Mutating a nanobody against an Olsenella plasmid stabilization protein

The starting design is a 113-residue nanobody that sits across the helices and an adjoining strand of its target, a plasmid stabilization system protein from an unclassified Olsenella. All structures and binding outcomes here are computed, not measured.

Target sequence: MTYRVLTTPAYEERFSTVLDYRLKYYGRRSAERLVSAQEKAQSLLGGTPFMGTSLVKADTAPEPGALRWVKVERYIAVYRAIEKDEAVVLLDLFHASENWRSRVAGYLRKE

Starting design: EVQLVESGGGVVQPGGSLRLSCVASRITISSKLMAWYRQTPGNQRDWLATILPNGFAFYADSVKGRFTVSRDNAKNTVYLQMNSLRPEDTALYYCRDWRYSYWGQGTLVTVSS

This is the structural model for those sequences.
Amino acid sequence: MTYRVLTTPAYEERFSTVLDYRLKYYGRRSAERLVSAQEKAQSLLGGTPFMGTSLVKADTAPEPGALRWVKVERYIAVYRAIEKDEAVVLLDLFHASENWRSRVAGYLRKE
Amino acid sequence: EVQLVESGGGVVQPGGSLRLSCVASRITISSKLMAWYRQTPGNQRDWLATILPNGFAFYADSVKGRFTVSRDNAKNTVYLQMNSLRPEDTALYYCRDWRYSYWGQGTLVTVSS
């Protein structure tokens, strides 16, 4: 069974920004590797939606709908897998070297 | 409801060319990443090409130099120009709206002598 893999506007904007940066500073081949890596990650997530590392509050077991992340080259793709819809939703993208855990704090607040 | 309709497939001899079209309805694609894939029976879909809103494009190594993706935002359409076709290019070809991940019905390309 294969989940649909969707992106949010935030994810797409961040990904496009990274592509433009790579084109400007590192050339077409660098940008192509990122696109290829993104497509491979989406394929893997479609087939194994819970493969990503769970971002859970301390002392809790991960729920199916918990925030998860996977690495796409040097970037962290943050997502949720939604069982009811059989969908993976890619929420945001961060460089692995930035303080991305702090930046995802809003997604981790369970309202 | 969003629809993506692929067309332009057919039967062609090795070395031939085809131009595929993907027409979108109920969404405007001018601001979207669009991509082409192909699939053979029993296999997962293979990524071929991605095109940015500004027309800049990226390709899988297997088709680089032979395939060209382009867009015509006024016609809400993405194209895949396929040259130097080989039997291994025989597949069902799909386009995809990246943000909402909709798949069309696909268009069949058969490359045979």

Numbering runs sequentially along each chain, not by an antibody scheme. The binder's CDR2 loop covers a helical patch around target L19, A31 and V35, while its framework residues Y37 and W47 meet target E39. CDR1 lies near target E12 and F15, and CDR3 follows the target strand from R4 to T7. Each step mutates the current lead, the best binder so far, and is compared with it.

1. Binder L52 in CDR2 rests against target L19. What happens to binding with L52F? Result: Predicted binding decreases, and the starting design remains the lead. The variant has no reliable pose, so its contacts are unknown, but a rigid aromatic ring may fit this spot less well than leucine.

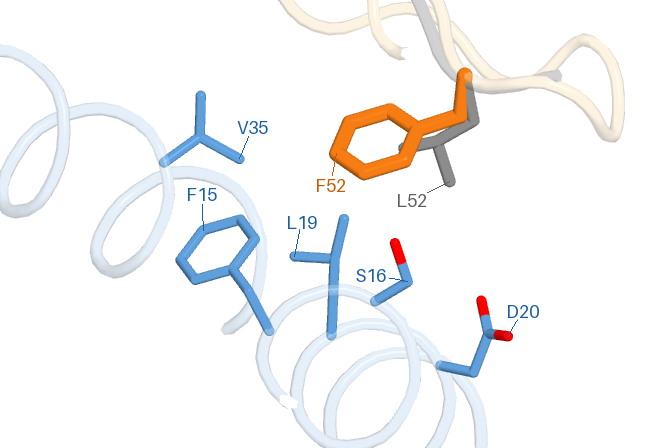
L52F is shown near target S16, L19 and V35, with the old side chain gray, the new one orange and target residues blue. In every panel, a dashed line is a polar contact in that particular model; only those that persist from model to model count as bonds in the text.

2. Binder A57 hydrogen-bonds through its backbone to target R28, while binder S101 bonds to the backbone of target V5 and touches L6. Would the A57V and S101Y variant be preferred over the current lead? Result: No, the lead is predicted to bind far better. No dependable pose emerges. Tyrosine may crowd the target strand, but the two mutations cannot be judged separately.

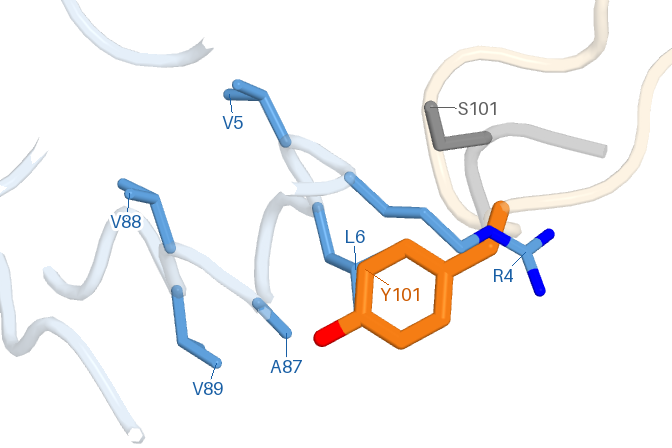
S101Y is laid onto the earlier design's pose beside target R4, V5 and L6.

3. Binder Y100 in CDR3 only grazes target R4 and L6. Is Y100A a mutation you would regret ordering? Result: Probably; modelled binding gets worse. The variant's placement is uncertain, and such light contacts do not explain the loss. The ring might help hold CDR3 in shape.

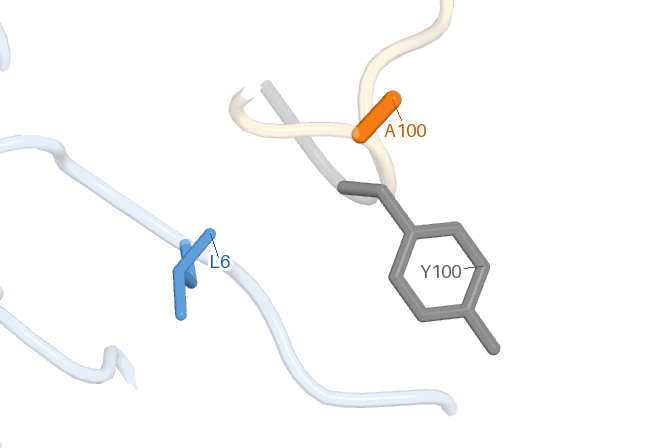
Y100A is shown with target L6.

4. Binder F58 lies against target L19, L23, A31, E32 and V35. Binder R99 pairs backbones with target T7, touches P9 and forms a salt bridge with E12. True or false: F58I with R99L binds less tightly than the current lead. Result: True, as computed, and its pose is unresolved. Losing the charge pair could hurt, as could isoleucine's shape, but neither is tested alone.

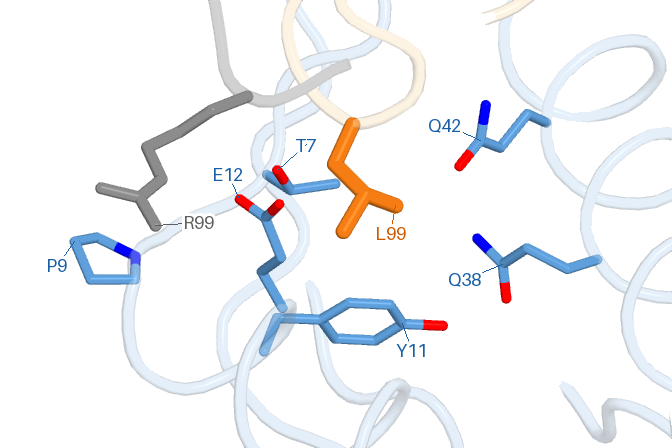
R99L is overlaid on the earlier pose near target T7, P9 and E12.

5. Binder L33 in CDR1 touches target F15 and hydrogen-bonds through its backbone to target E12. What does introducing L33E do to binding? Result: Predicted binding falls sharply, with no trustworthy pose. A likely reason is that glutamate brings a negative charge close to target E12 while removing a nonpolar contact.

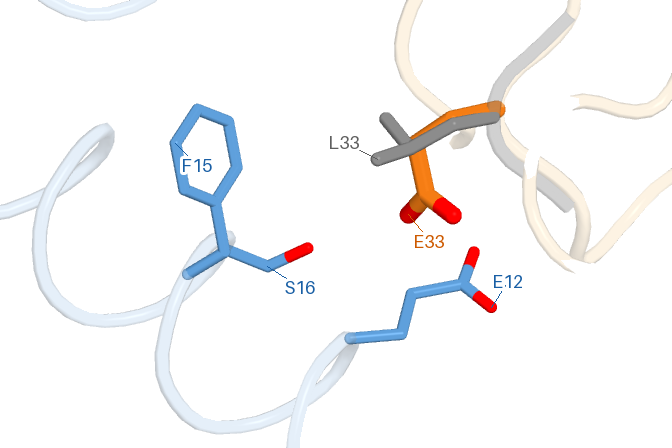
L33E is placed on the earlier pose beside target E12, F15 and S16.

6. Binder F58 covers the largely nonpolar patch that includes target L19, A31 and V35, with E32 alongside. Would F58E engage the target better than the current lead? Result: No, the prediction favors the lead by a wide margin. The variant cannot be placed reliably. Burying a carboxylate costs favorable interactions with water, and target E32 probably repels it as well.

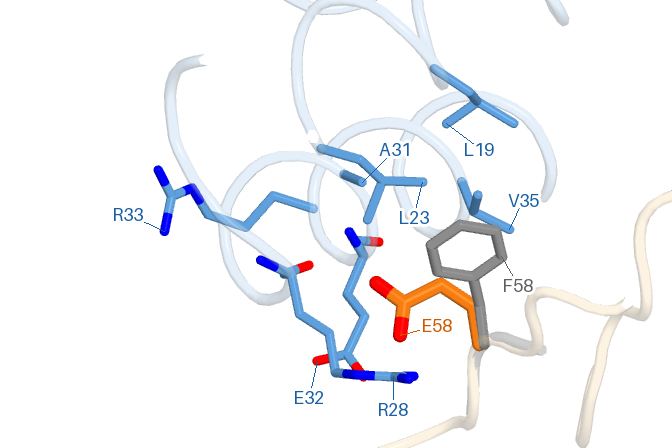
F58E is laid onto the earlier pose among target L19, A31, E32 and V35.

7. The same binder ring, F58, also reaches target L23. Would you regret ordering F58L? Result: No, it improves predicted binding and becomes the current lead. L58 touches target A31 and E32, and the backbone of binder Y59 gains a hydrogen bond to E32. Three hydrogen bonds disappear, from binder L33, R96 and W98 to target E12, V5 and E39 respectively. The smaller hydrophobic residue may let CDR2 settle closer, though these mixed changes do not fully explain the gain.

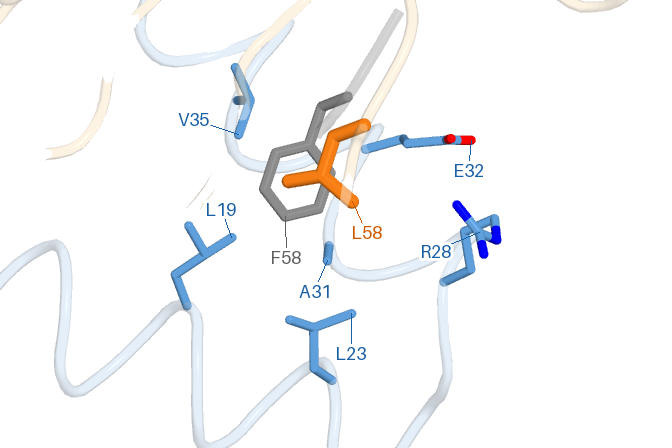
F58L is shown with target L19, L23, A31, E32 and V35.

8. Binder S101 now touches target R4 and hydrogen-bonds to the backbone of V5. True or false: S101G binds less tightly than the current lead. Result: False; it is predicted to bind more tightly and is carried forward. G101 only skims the strand, but hydrogen bonds form from binder R96, W98 and R99 to target V5, E39 and T7 respectively. Glycine's small size and flexibility may let its neighbors line up better.

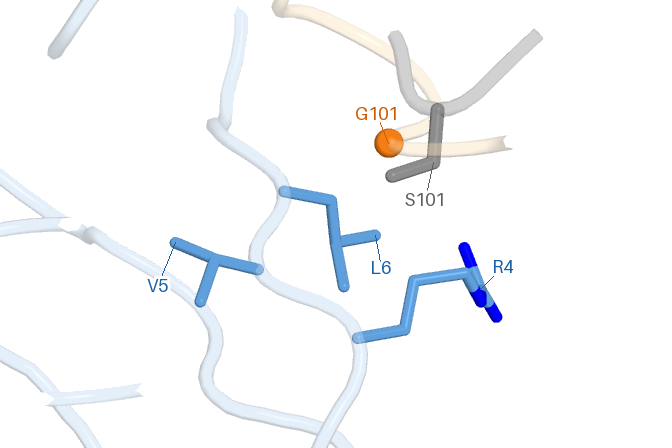
S101G is shown beside target R4, V5 and L6.

9. Binder R96 in CDR3 hydrogen-bonds to the backbone of target V5. What happens to binding if R96M is introduced? Result: Computed binding drops steeply, so arginine stays. M96 makes no lasting contact with the target. Methionine is long but its side chain cannot donate a hydrogen bond, which suggests that arginine's charged tip helps anchor the loop.

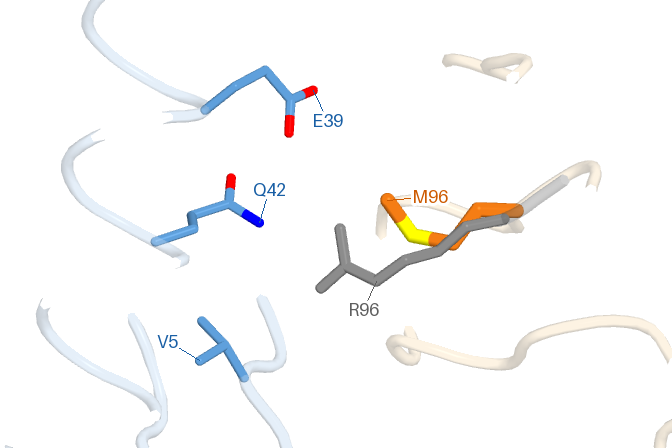
R96M is shown with target V5, E39 and Q42.

10. Binder L58 now sits against target L19, A31 and E32. Would the L58E variant be preferred over the current lead? Result: No, the lead is expected to bind far better. Again no convincing pose appears. As in step 6, an acid seems poorly suited to a nonpolar patch bordered by target E32.

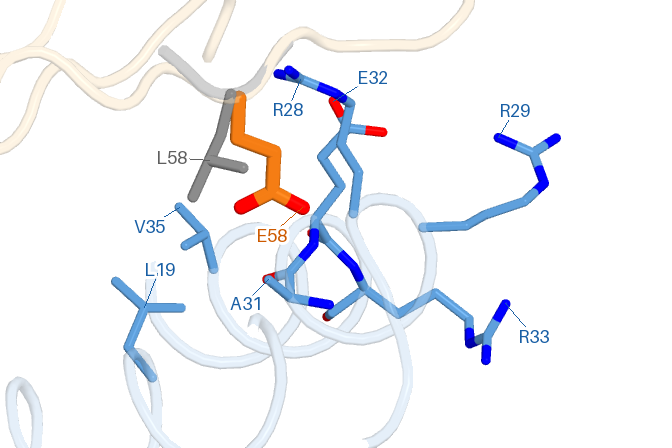
L58E is overlaid on the earlier pose near target L19, A31 and E32.

11. Binder L33 by now only brushes target F15 and S16. Is L33I an order you would regret? Result: No, modelled binding improves, and this variant takes the lead. I33 presses against target E12, the backbone of binder W98 pairs with that of target T7, and binder R99 adds a backbone hydrogen bond to target E12. Branching nearer the main chain may fill this space better and help seat CDR3.

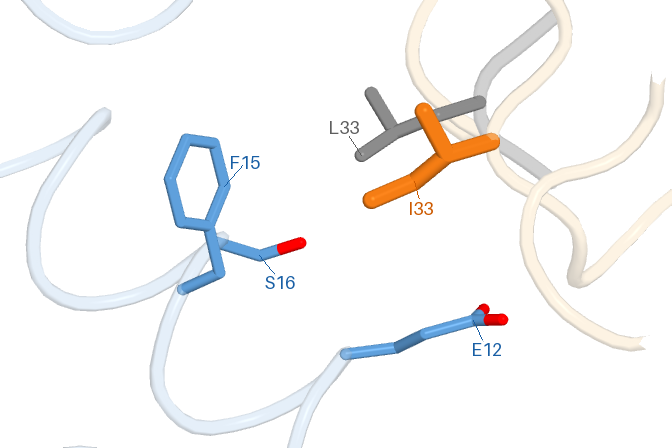
L33I is shown beside target E12, F15 and S16.

12. Binder Y102 in CDR3 leans on target R4. True or false: Y102F binds less tightly than the current lead. Result: False; predicted binding is roughly equal, and the lead keeps tyrosine. F102 makes the same contact, so the hydroxyl group appears to add little.

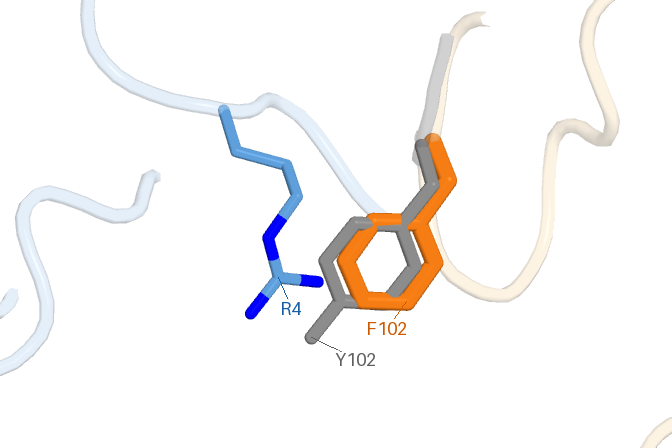
Y102F is shown with target R4.

13. Binder G101 makes only glancing contact with target R4, V5 and L6. What happens to binding when G101S restores serine? Result: Predicted binding decreases greatly, so glycine stays. S101 presses on target R4 and V5. Binder R96 trades its bond to target V5 for a salt bridge with E39, binder W98 meets target Y11 and E12 but loses its backbone pairing with T7, and binder I33 leaves target E12. Even a small side chain seems to push CDR3 out of line with the strand, at a cost the new contacts do not repay.

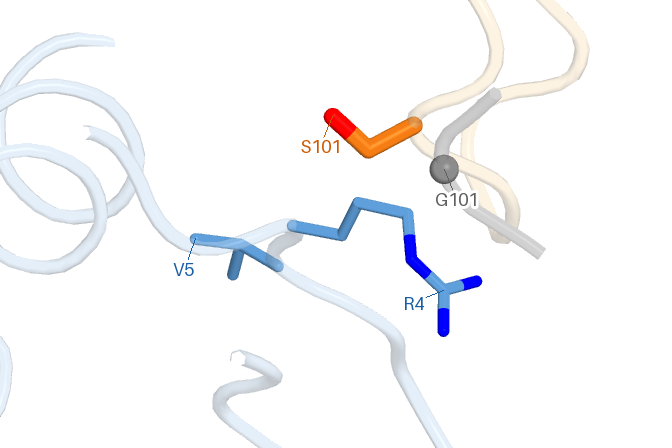
G101S is shown beside target R4 and V5.

14. Binder Y59 in CDR2 hydrogen-bonds through its backbone to target E32. Would Y59P be preferred for engaging the target? Result: No, the current lead binds better in the prediction. The backbone of P59 bonds to target R28 instead. Proline lacks an amide hydrogen and restricts the main chain, which probably costs the bond to E32.

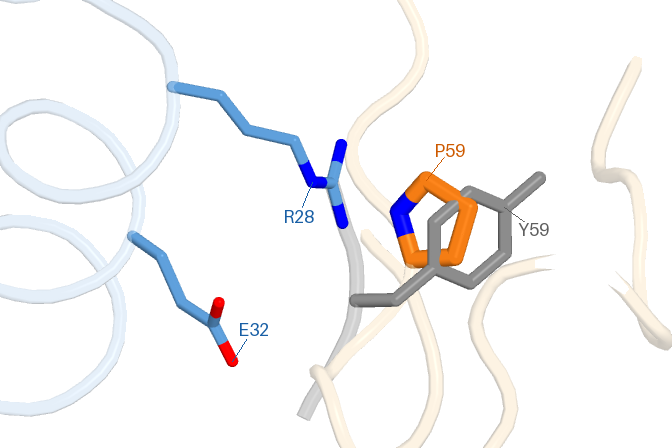
Y59P is shown with target R28 and E32.

15. Binder L52 still contacts target L19. Would you regret ordering L52E? Result: Probably; computed binding gets much worse, and the pose is left uncertain. A charged group is a poor partner for the target's leucine. Together with step 1, this suggests that the position suits a nonpolar side chain of moderate size.

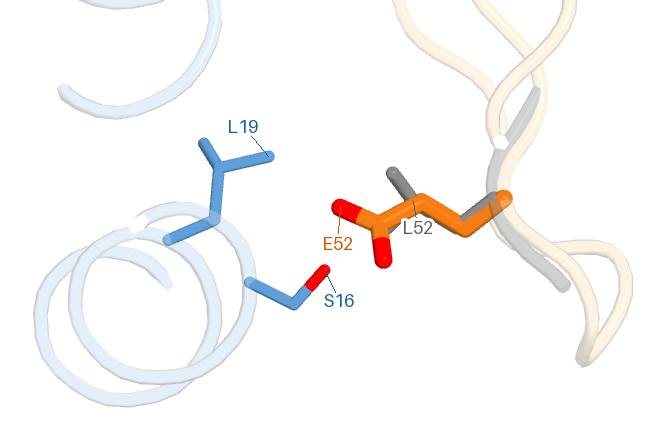
L52E is placed on the earlier pose near target S16 and L19.

16. Binder K32 in CDR1 scarcely reaches target E12, while binder F56 in CDR2 rests on target L23 and R28. True or false: K32I with F56V binds less tightly than the current lead. Result: False; it is predicted to bind more tightly, and both mutations are kept. I32 still only grazes target E12, and V56 lightly touches target D20 and L23. Target E12 gains a hydrogen bond from the backbone of binder I33 and a contact with binder W98, which loses its bond to target E39. The benefit may be indirect, and neither mutation can be credited alone.

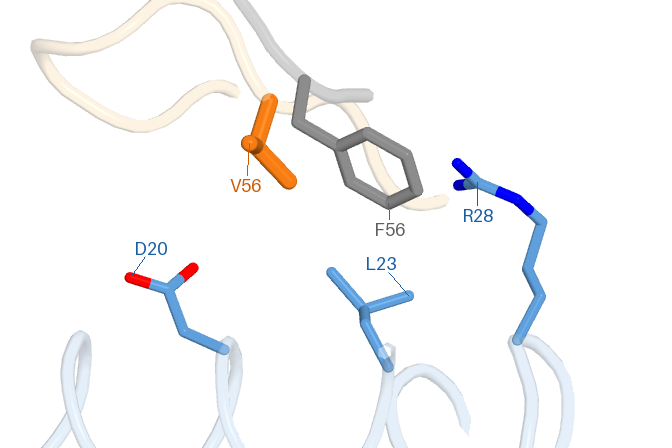
F56V is shown with target D20, L23 and R28.

17. Binder L58 nestles among target L19, A31, E32 and V35. What does introducing L58R do to binding? Result: Predicted binding falls a long way, with no reliable pose, and leucine stays. Although arginine could in principle pair with target E32, its length and charge probably clash with this mostly nonpolar patch.

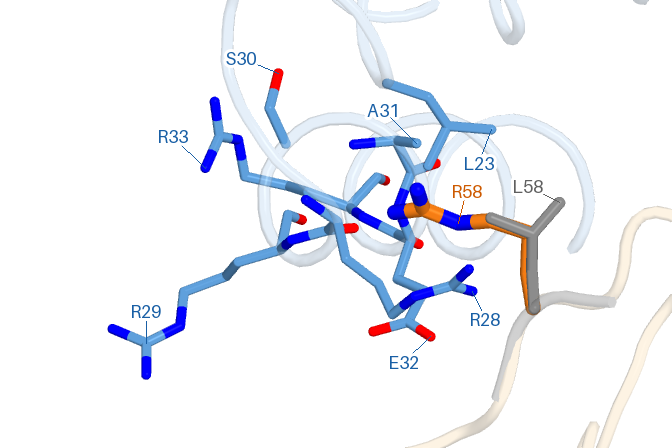
L58R is laid onto the earlier pose near target L23, R28, A31 and E32.

The best design overall comes from step 16. It carries K32I, L33I, F56V, F58L and S101G, has a confidently modelled interface, and is predicted to bind far better than the start.

Final design: EVQLVESGGGVVQPGGSLRLSCVASRITISSIIMAWYRQTPGNQRDWLATILPNGVALYADSVKGRFTVSRDNAKNTVYLQMNSLRPEDTALYYCRDWRYGYWGQGTLVTVSS

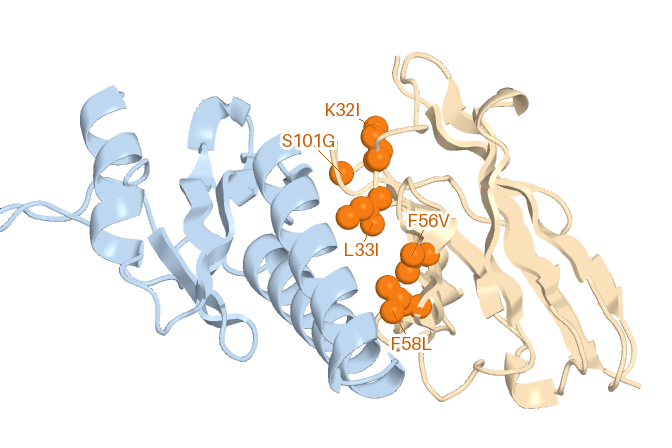
The final complex shows the target in pale blue and the binder in pale orange, with side chains that differ from the start as orange spheres.

On the target's helices, the predictions favor medium-sized hydrophobic side chains. Leucine suits binder position 52, against target S16 and L19, and position 58, against target L19, A31, E32 and V35. Isoleucine suits binder position 33, beside target E12. Around them, the backbones of binder A57 and Y59 bond to target R28 and E32. Binder Y37 and W47 meet target E39, and binder K64 forms a salt bridge with target E32, though no step tests these framework residues.

Along the target's strand, the predictions favor a CDR3 that can hydrogen-bond to the backbone. That means arginine at binder position 96 to reach target V5, and glycine at 101, apparently to leave room. Binder W98 and R99 pair with target T7, and R99 also offers a positive charge to target E12, but neither is tested alone. Tyrosine is preferred to alanine at binder position 100, and either tyrosine or phenylalanine serves at 102.

The predictions argue against glutamate at binder positions 33, 52 and 58, arginine at 58, phenylalanine in place of leucine at 52 or 58, proline at 59, methionine at 96, and even a side chain as small as serine at 101.